Mutating a minibinder against UPF0102 protein JJ950_11425

The target is UPF0102 protein JJ950_11425, from Hyphomicrobiales.

Target sequence: MADRQKAYRTGLQAEEIAARFLRSLGLEEIDRRARMAGGEIDLVVEDAETLVFVEVKARARLSDGVEAVSARQQSRIRAGLRAWLAAHDEDGARMASQNVRCDVVVVAPGHDPLHIPNAFSAAEDGGF

Starting binder sequence: SPSITVLVSAGGNLSLEYVDAAGEVALREVVTSEIPLSFDERLRIVKRFVREAEEIDEEARRQ

The two are predicted to dock like this:
């Protein structure tokens, strides 16, 4: 069971599954596996009003993916987010015109993706 | 396929819904709070809900 699930995820990338799901919600992919000095971002997607940084969790069960979300990961995602904006929003235009949020998508065999919008809420000093 | 929907309202309320393989809403929870839920509180609620939904799905598959 686990070996086939791993092979399935290798054959159909979890980020691709998540990106197609998010596109069905009107969120178009603009970056993927963005490696930044402050952290790595699995997907960046957007619509006209919202820029979304997405963490993708691929697990055998949906609950395992939710369990994998942690406060430490929140810190890493925020660092990557800041680095991405520094590289792609140098004049601040996106920050001025779009809402920025962080979502989680959990991918598991046999289930539609689990989308947790705004999974990492703005903390008091985690603002943008 | 069975699905779980998580919605976060502007006021920070959390709405969760599990639709089973037959297309029926088998589990639904609405969590309201005067103060917006923290990251940890939202994740705890989502984790519990997802585990409950999985238990229902697994039980249905055994029958």
């Amino acid at each position: 069971m686990a070996d086939r699930q791993k092979a399935y995820r290798t054959g159909l990338q979890a980020e691709e599954i998540a990106a197609r799901f998010l596109r069905s919600l009107g969120l178009e992919e603009i970056d993927r596996r963005a490696r930044m000095a402050g952290g790595e971002i699995d997907l960046v997607v957007e619509d006209a009003e919202t820029l979304v940084f997405v963490e993708v969790k691929a697990r055998a069960r949906l609950s395992d993916g939710v369990e994998a979300v942690s406060a430490r990961q929140q810190s890493r995602i925020r660092a990557g987010l800041r680095a991405w904006l520094a590289a792609h929003d140098e004049d601040g235009a996106r920050m001025a015109s779009q809402n920025v949020r962080c979502d989680v998508v959990v991918v598991a065999p046999g289930h539609d993706p689990l989308h947790i919008p705004n999974a990492f809420s703005a903390a008091e000093d985690g603002g943008f | 396929s069975p699905s779980i929907t998580v919605l976060v309202s502007a006021g920070g309320n959390l709405s969760l819904e599990y639709v089973d393989a037959a297309g029926e809403v088998a589990l639904r929870e609405v969590v309201t709070s005067e103060i917006p839920l923290s990251f940890d509180e939202r994740l705890r609620i989502v984790k519990r809900f997802v585990r409950e939904a999985e238990e229902i799905d697994e039980e249905a598959r055994r029958q």

All structures and binding effects here are computational predictions, not laboratory measurements.

Does V50K help or hurt? It is predicted to hurt badly. Val50, on the binder's helix, rests against the target's Leu62 and Ser63, whereas the lysine mutant has no reliable bound arrangement. A long, charged side chain probably fits poorly where a small nonpolar one sat.

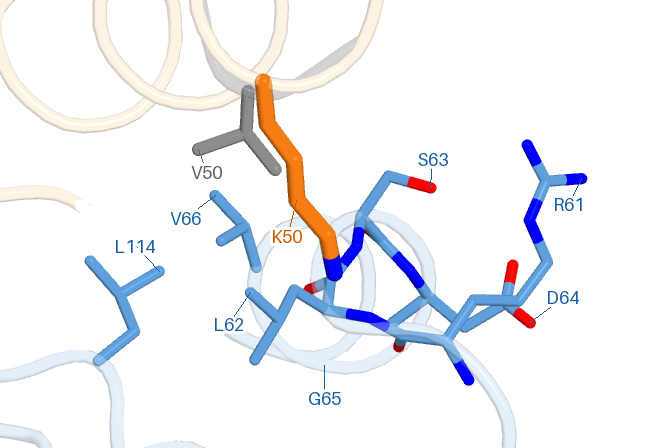
V50K overlaid on the earlier pose near target Leu62, Ser63 and Val66, with the old side chain gray, the new one orange and target residues blue. The close-ups each come from a single predicted structure, whose polar contacts are dashed; only those that persist from model to model count as bonds in the text.

Does F39L weaken or strengthen the binder's grip? Neither: the predicted grip is essentially unchanged. Phe39, on the same helix, touches target Val69, Ser70, Gln74, Ala119 and Phe120, while leucine reaches only Ala119. The ring's broad contact appears dispensable.

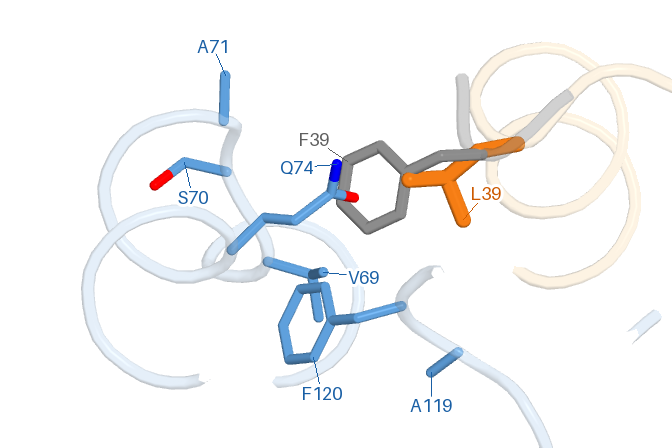
F39L beside target Val69, Gln74, Ala119 and Phe120.

If V50I were the only difference from the parent sequence, would binding stay the same? No, it is predicted to fall sharply. Isoleucine is nonpolar like valine and just one carbon larger, yet the mutant cannot be placed confidently on the target. Space beside target Leu62 and Ser63 may be tight.

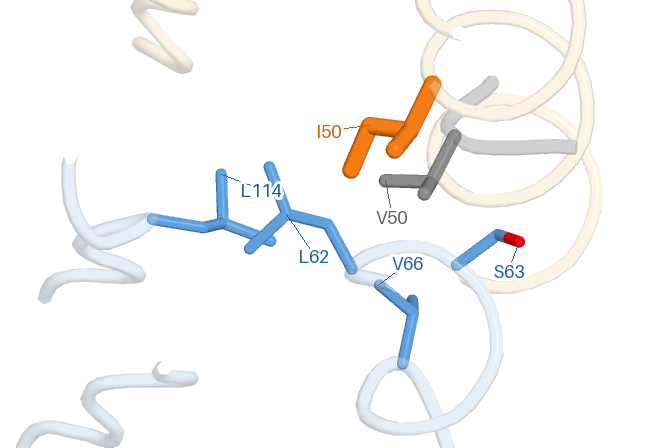
V50I near target Leu62, Ser63, Val66 and Leu114.

Does V50N sacrifice binding strength? Yes, a great deal of predicted strength is lost. Again no dependable pose emerges. Asparagine is close to valine in size but polar, which suggests that the spot by target Leu62 selects for nonpolar character as well as shape.

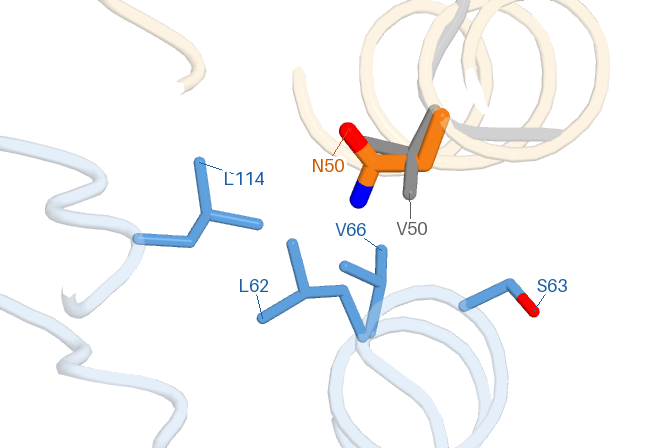
V50N overlaid on the earlier pose near target Leu62 and Ser63.

Is binding lost with R42S? No, it is preserved in the prediction. Arg42, on the binder's helix, hydrogen-bonds to the backbone of target Asn118. Serine instead touches target Phe128, as do the binder's Val8, Phe39 and Leu43, while contacts with target Ile116, Pro117 and Ala119 drop away. The new packing may offset these losses.

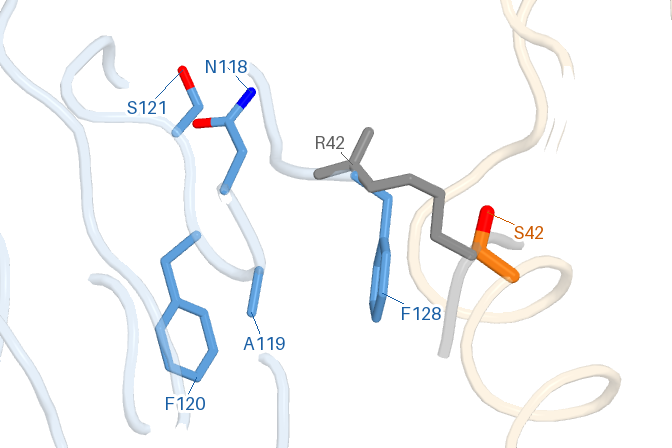
R42S near target Asn118 and Phe128.

Would P2Y make the binder better? Probably not; it looks worse. Pro2, in the binder's opening loop, only grazes target Gly110, His111 and Asp112. Tyrosine lies against His111, so the contacts offer no clear reason for the decline.

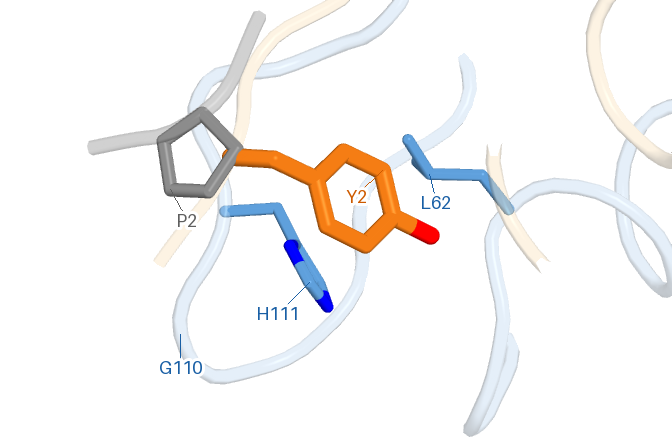
P2Y near target Leu62, Gly110 and His111.

Does P2S help or hurt? Neither, according to the prediction. Serine brushes target His111 and Asp112, and the binder's Ser1 gains a hydrogen bond to Asp112, though the bond from binder Arg42 to target Asn118 disappears. Proline's rigidity seems unnecessary here.

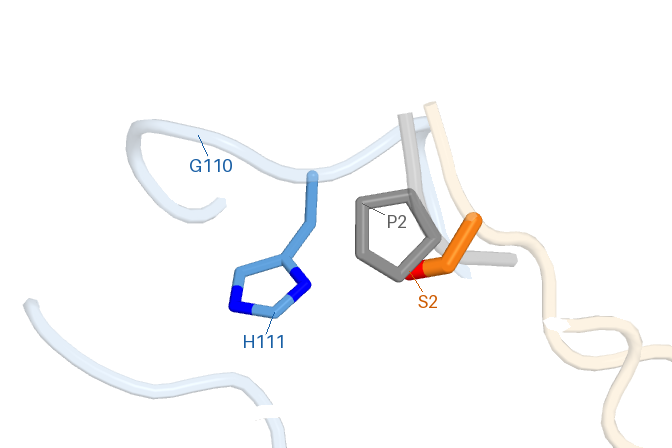
P2S beside target Gly110 and His111.

Does I4L/R42G weaken or strengthen the grip? It weakens the predicted grip. Ile4, on the binder's first strand, sits against target Leu114, which leucine scarcely reaches. Gly42 gives up the hydrogen bond to target Asn118 and may loosen the helix, as glycine often does. Since serine is tolerated at 42, the lost bond alone is an unlikely cause, but the two mutations cannot be separated.

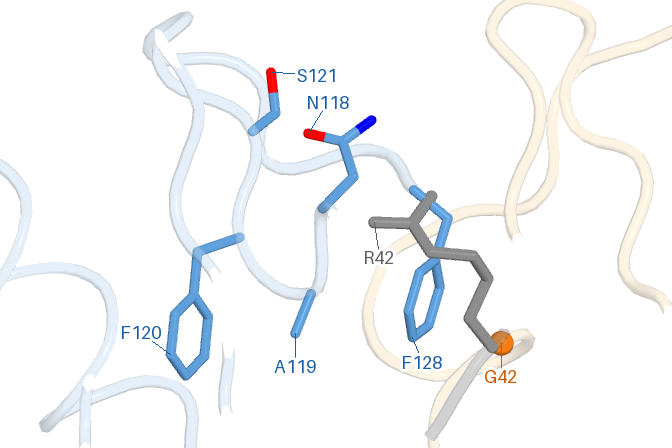
R42G near target Asn118 and Phe128.

With V46I as the only difference, would binding remain the same? No, it is predicted to increase. This helix position contacts target Val66 and Ile116 both before and after, so the extra carbon plausibly fills the nonpolar space between them better. The gain comes even though binder Arg42 loses its hydrogen bond and binder Phe39 leaves target Ala119. V46I enters the parent sequence.

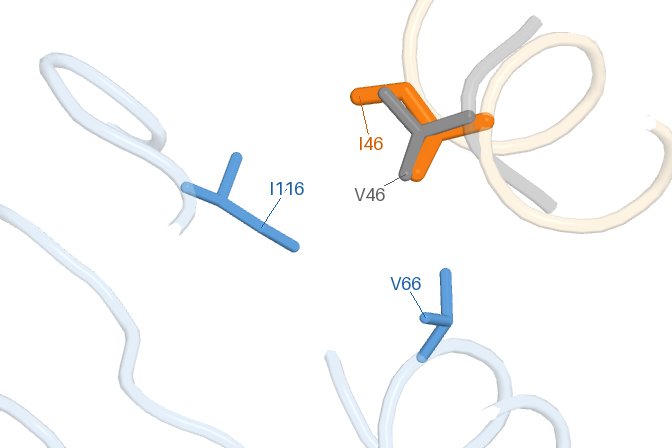
V46I with target Val66 and Ile116.

Does F39Q sacrifice binding strength? No, predicted strength improves. Glutamine trades the ring's packing for hydrogen bonds to target Gln74 and the backbone of target Ala119. Nearby, binder Val50 gains target Leu114, while binder Ile46 loses target Ile116. Given that leucine changed little, position 39 seems to benefit more from hydrogen bonding than from nonpolar bulk. F39Q is carried forward alongside V46I.

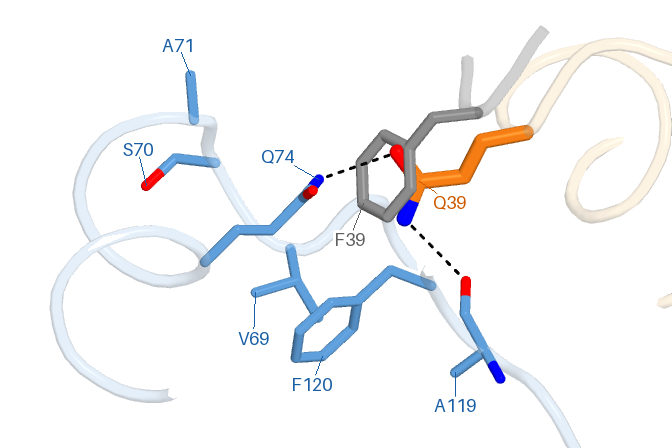
F39Q among target Val69, Gln74, Ala119 and Phe120.

Is binding lost with I46Y/V50F? Yes, predicted binding declines steeply. In the parent sequence, Ile46 meets target Val66, and Val50 meets target Leu62, Ser63 and Leu114. With aromatic rings on these neighboring helix turns, no trustworthy complex forms. Crowding is a likely cause, though either ring or both could be responsible.

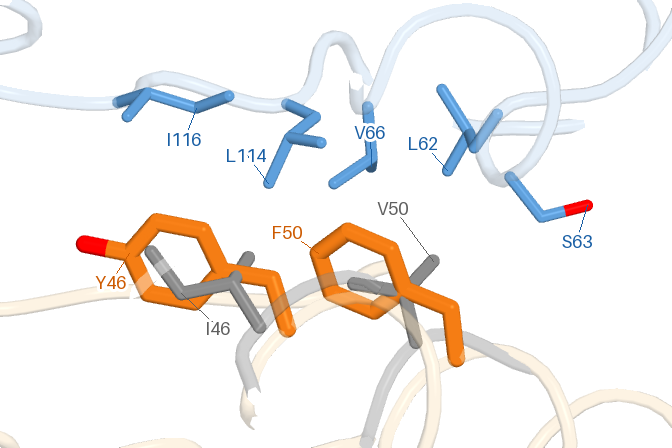
I46Y/V50F near target Leu62, Ser63, Val66, Leu114 and Ile116.

Would E54R make the binder better? Probably not; it looks far worse. Glu54, farther along the binder's helix, hydrogen-bonds to the backbone of target Leu62 and Ser63 and to the Ser63 side chain. Arginine replaces all this with a bond to target His111. A carboxylate can accept hydrogen bonds from backbone NH groups and arginine's side chain cannot, which probably explains the loss.

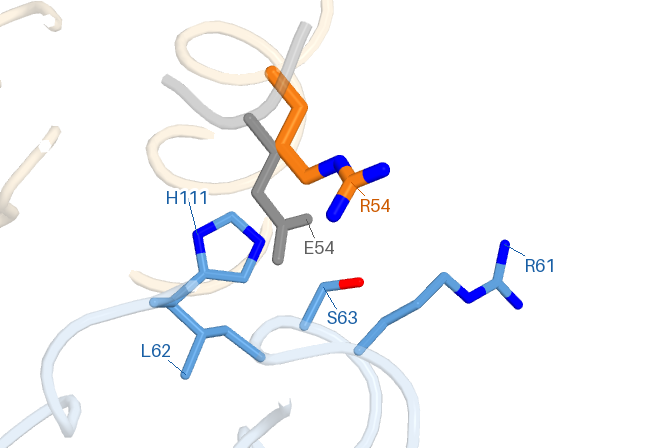
E54R near target Arg61, Leu62, Ser63 and His111.

Does Q39F/L43W help or hurt? It is predicted to hurt. On the binder's helix, Leu43 touches target Val66 and Ala68, while tryptophan spreads across Val66, Val69, Val104, Ile116 and Ala119. Meanwhile, restoring Phe39 removes glutamine's hydrogen bonds. That reversal undoes an earlier gain and could account for the result, leaving tryptophan's own effect unknown.

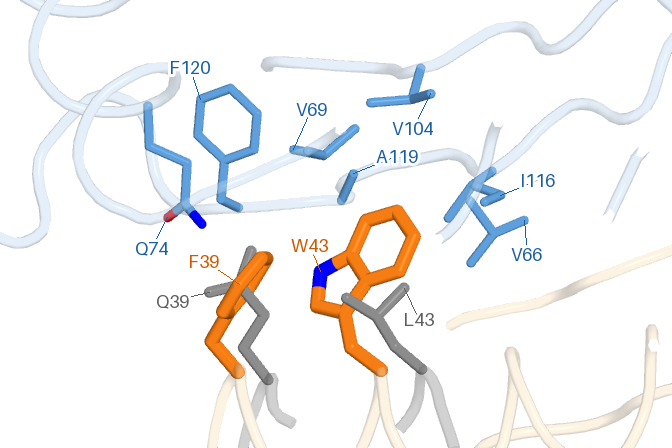
Q39F/L43W among target Val66, Gln74, Val104, Ile116 and Phe120.

Does Q39H/R51L weaken or strengthen the grip? It strengthens the predicted grip. Histidine gives up glutamine's bonds but makes one to the backbone of target Asn118, and lies along the loop from Asn118 to Ser121. At helix position 51, arginine only skims target Ser63, whereas leucine settles against it. Binder Pro2 also gains a backbone hydrogen bond with target Asp112. Either mutation could supply the benefit, and both join Ile46 in the parent sequence.

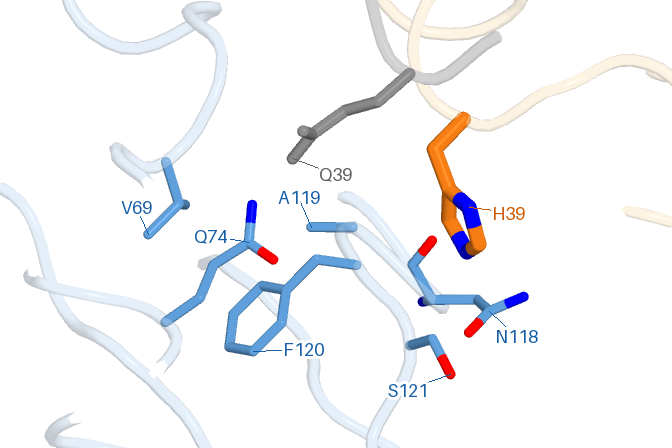
Q39H beside target Asn118, Ala119, Phe120 and Ser121.

If R28S/V30I were the only difference, would binding remain the same? Yes, it is predicted to stay about the same. Both positions lie on the binder's third strand and have no lasting contact with the target, before or after. The parent sequence stays as it is.

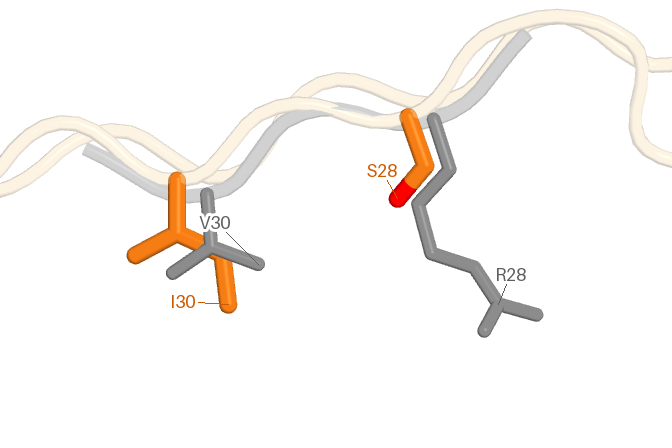
R28S/V30I, with no target residue close enough to draw.

Does S1H/E54W sacrifice binding strength? Yes, the predicted loss is large. Binder position 1 touches the target only lightly with either residue. Trp54 leans on target Arg61 and His111 but lacks glutamate's hydrogen bonds to Leu62 and Ser63. The resemblance to E54R points to position 54, although this mutant does not isolate it.

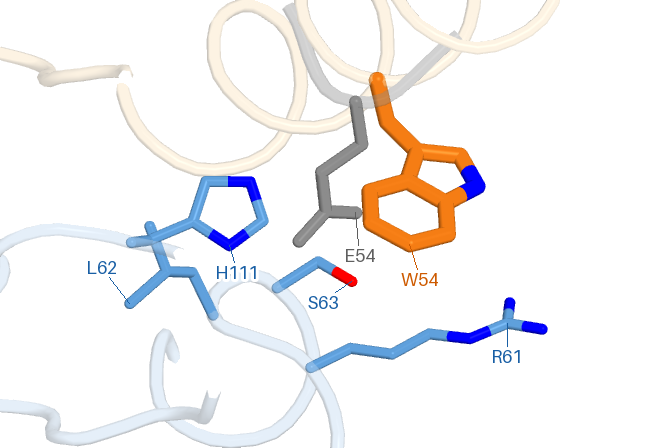
E54W near target Arg61, Leu62, Ser63 and His111.

Is binding lost with S3A/V50I? Yes, predicted binding declines. On the binder's first strand, Ala3 meets target Asp112 just as serine did. Ile50 keeps target Leu62 and Ser63 and adds Leu114, so the contacts alone do not explain the drop. The earlier V50I result makes isoleucine the likelier cause, though here the mutant does hold a pose.

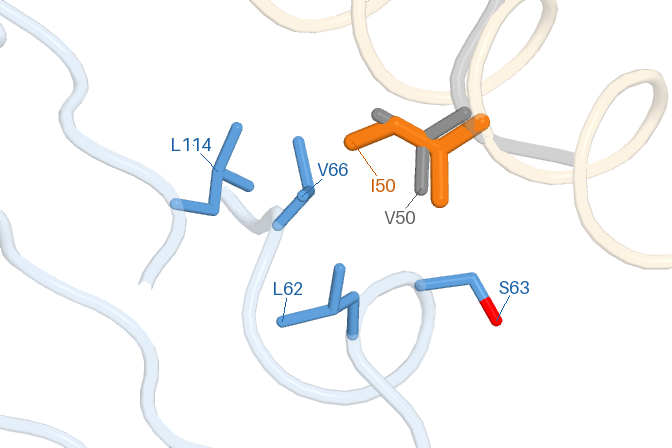
V50I beside target Leu62, Ser63, Val66 and Leu114.

Would E52R make the binder better? Probably not; it looks unchanged. Although position 52 is on the binding helix, neither glutamate nor arginine steadily touches the target, which is presumably why reversing the charge matters so little.

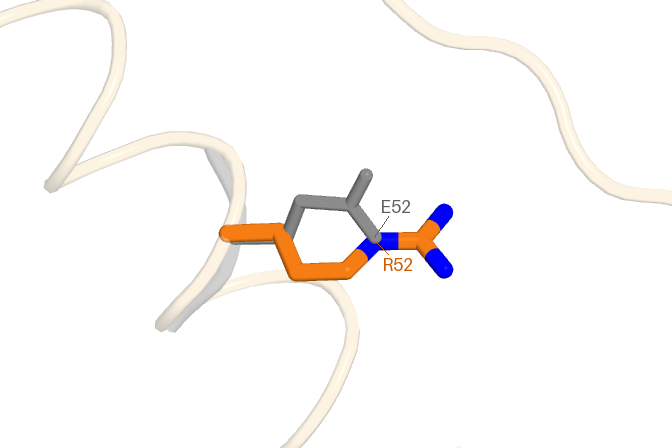
E52R, with no target residue near enough to show.

The best design overall carries F39H/V46I/R51L. It is predicted to bind far better than the starting binder, with a confidently modelled interface.

Final binder sequence: SPSITVLVSAGGNLSLEYVDAAGEVALREVVTSEIPLSHDERLRIIKRFVLEAEEIDEEARRQ

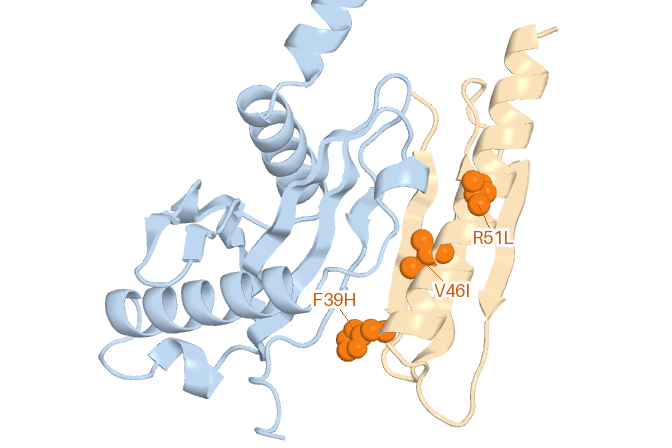
The final complex, with the target pale blue, the binder pale orange and the side chains that differ from the start as orange spheres.

Against this target, the predictions favor a helix with a closely fitted nonpolar middle and hydrogen bonds toward both ends. The binder's most sensitive positions are 50 and 54. They favor small, nonpolar valine at 50, against target Leu62 and Ser63, and glutamate at 54, accepting hydrogen bonds from the same pair. Isoleucine suits position 46 beside target Val66, supported by binder Leu43 and Lys47. Position 39 does best with a polar side chain that can bond to the target's Asn118 to Ala119 backbone: glutamine, or histidine, which was tested only together with leucine at 51.

Binder residues 2 to 6 add contacts along the target's His111 to Pro117 stretch, including Ile4 against Leu114. Serine is tolerated at binder positions 2 and 42, and the changes tried at 28, 30 and 52 matter little. The predictions argue against larger or polar residues at 50, paired aromatics at 46 and 50, tyrosine at 2, and giving up the carboxylate at 54. Touching more of the target does not by itself improve predicted binding.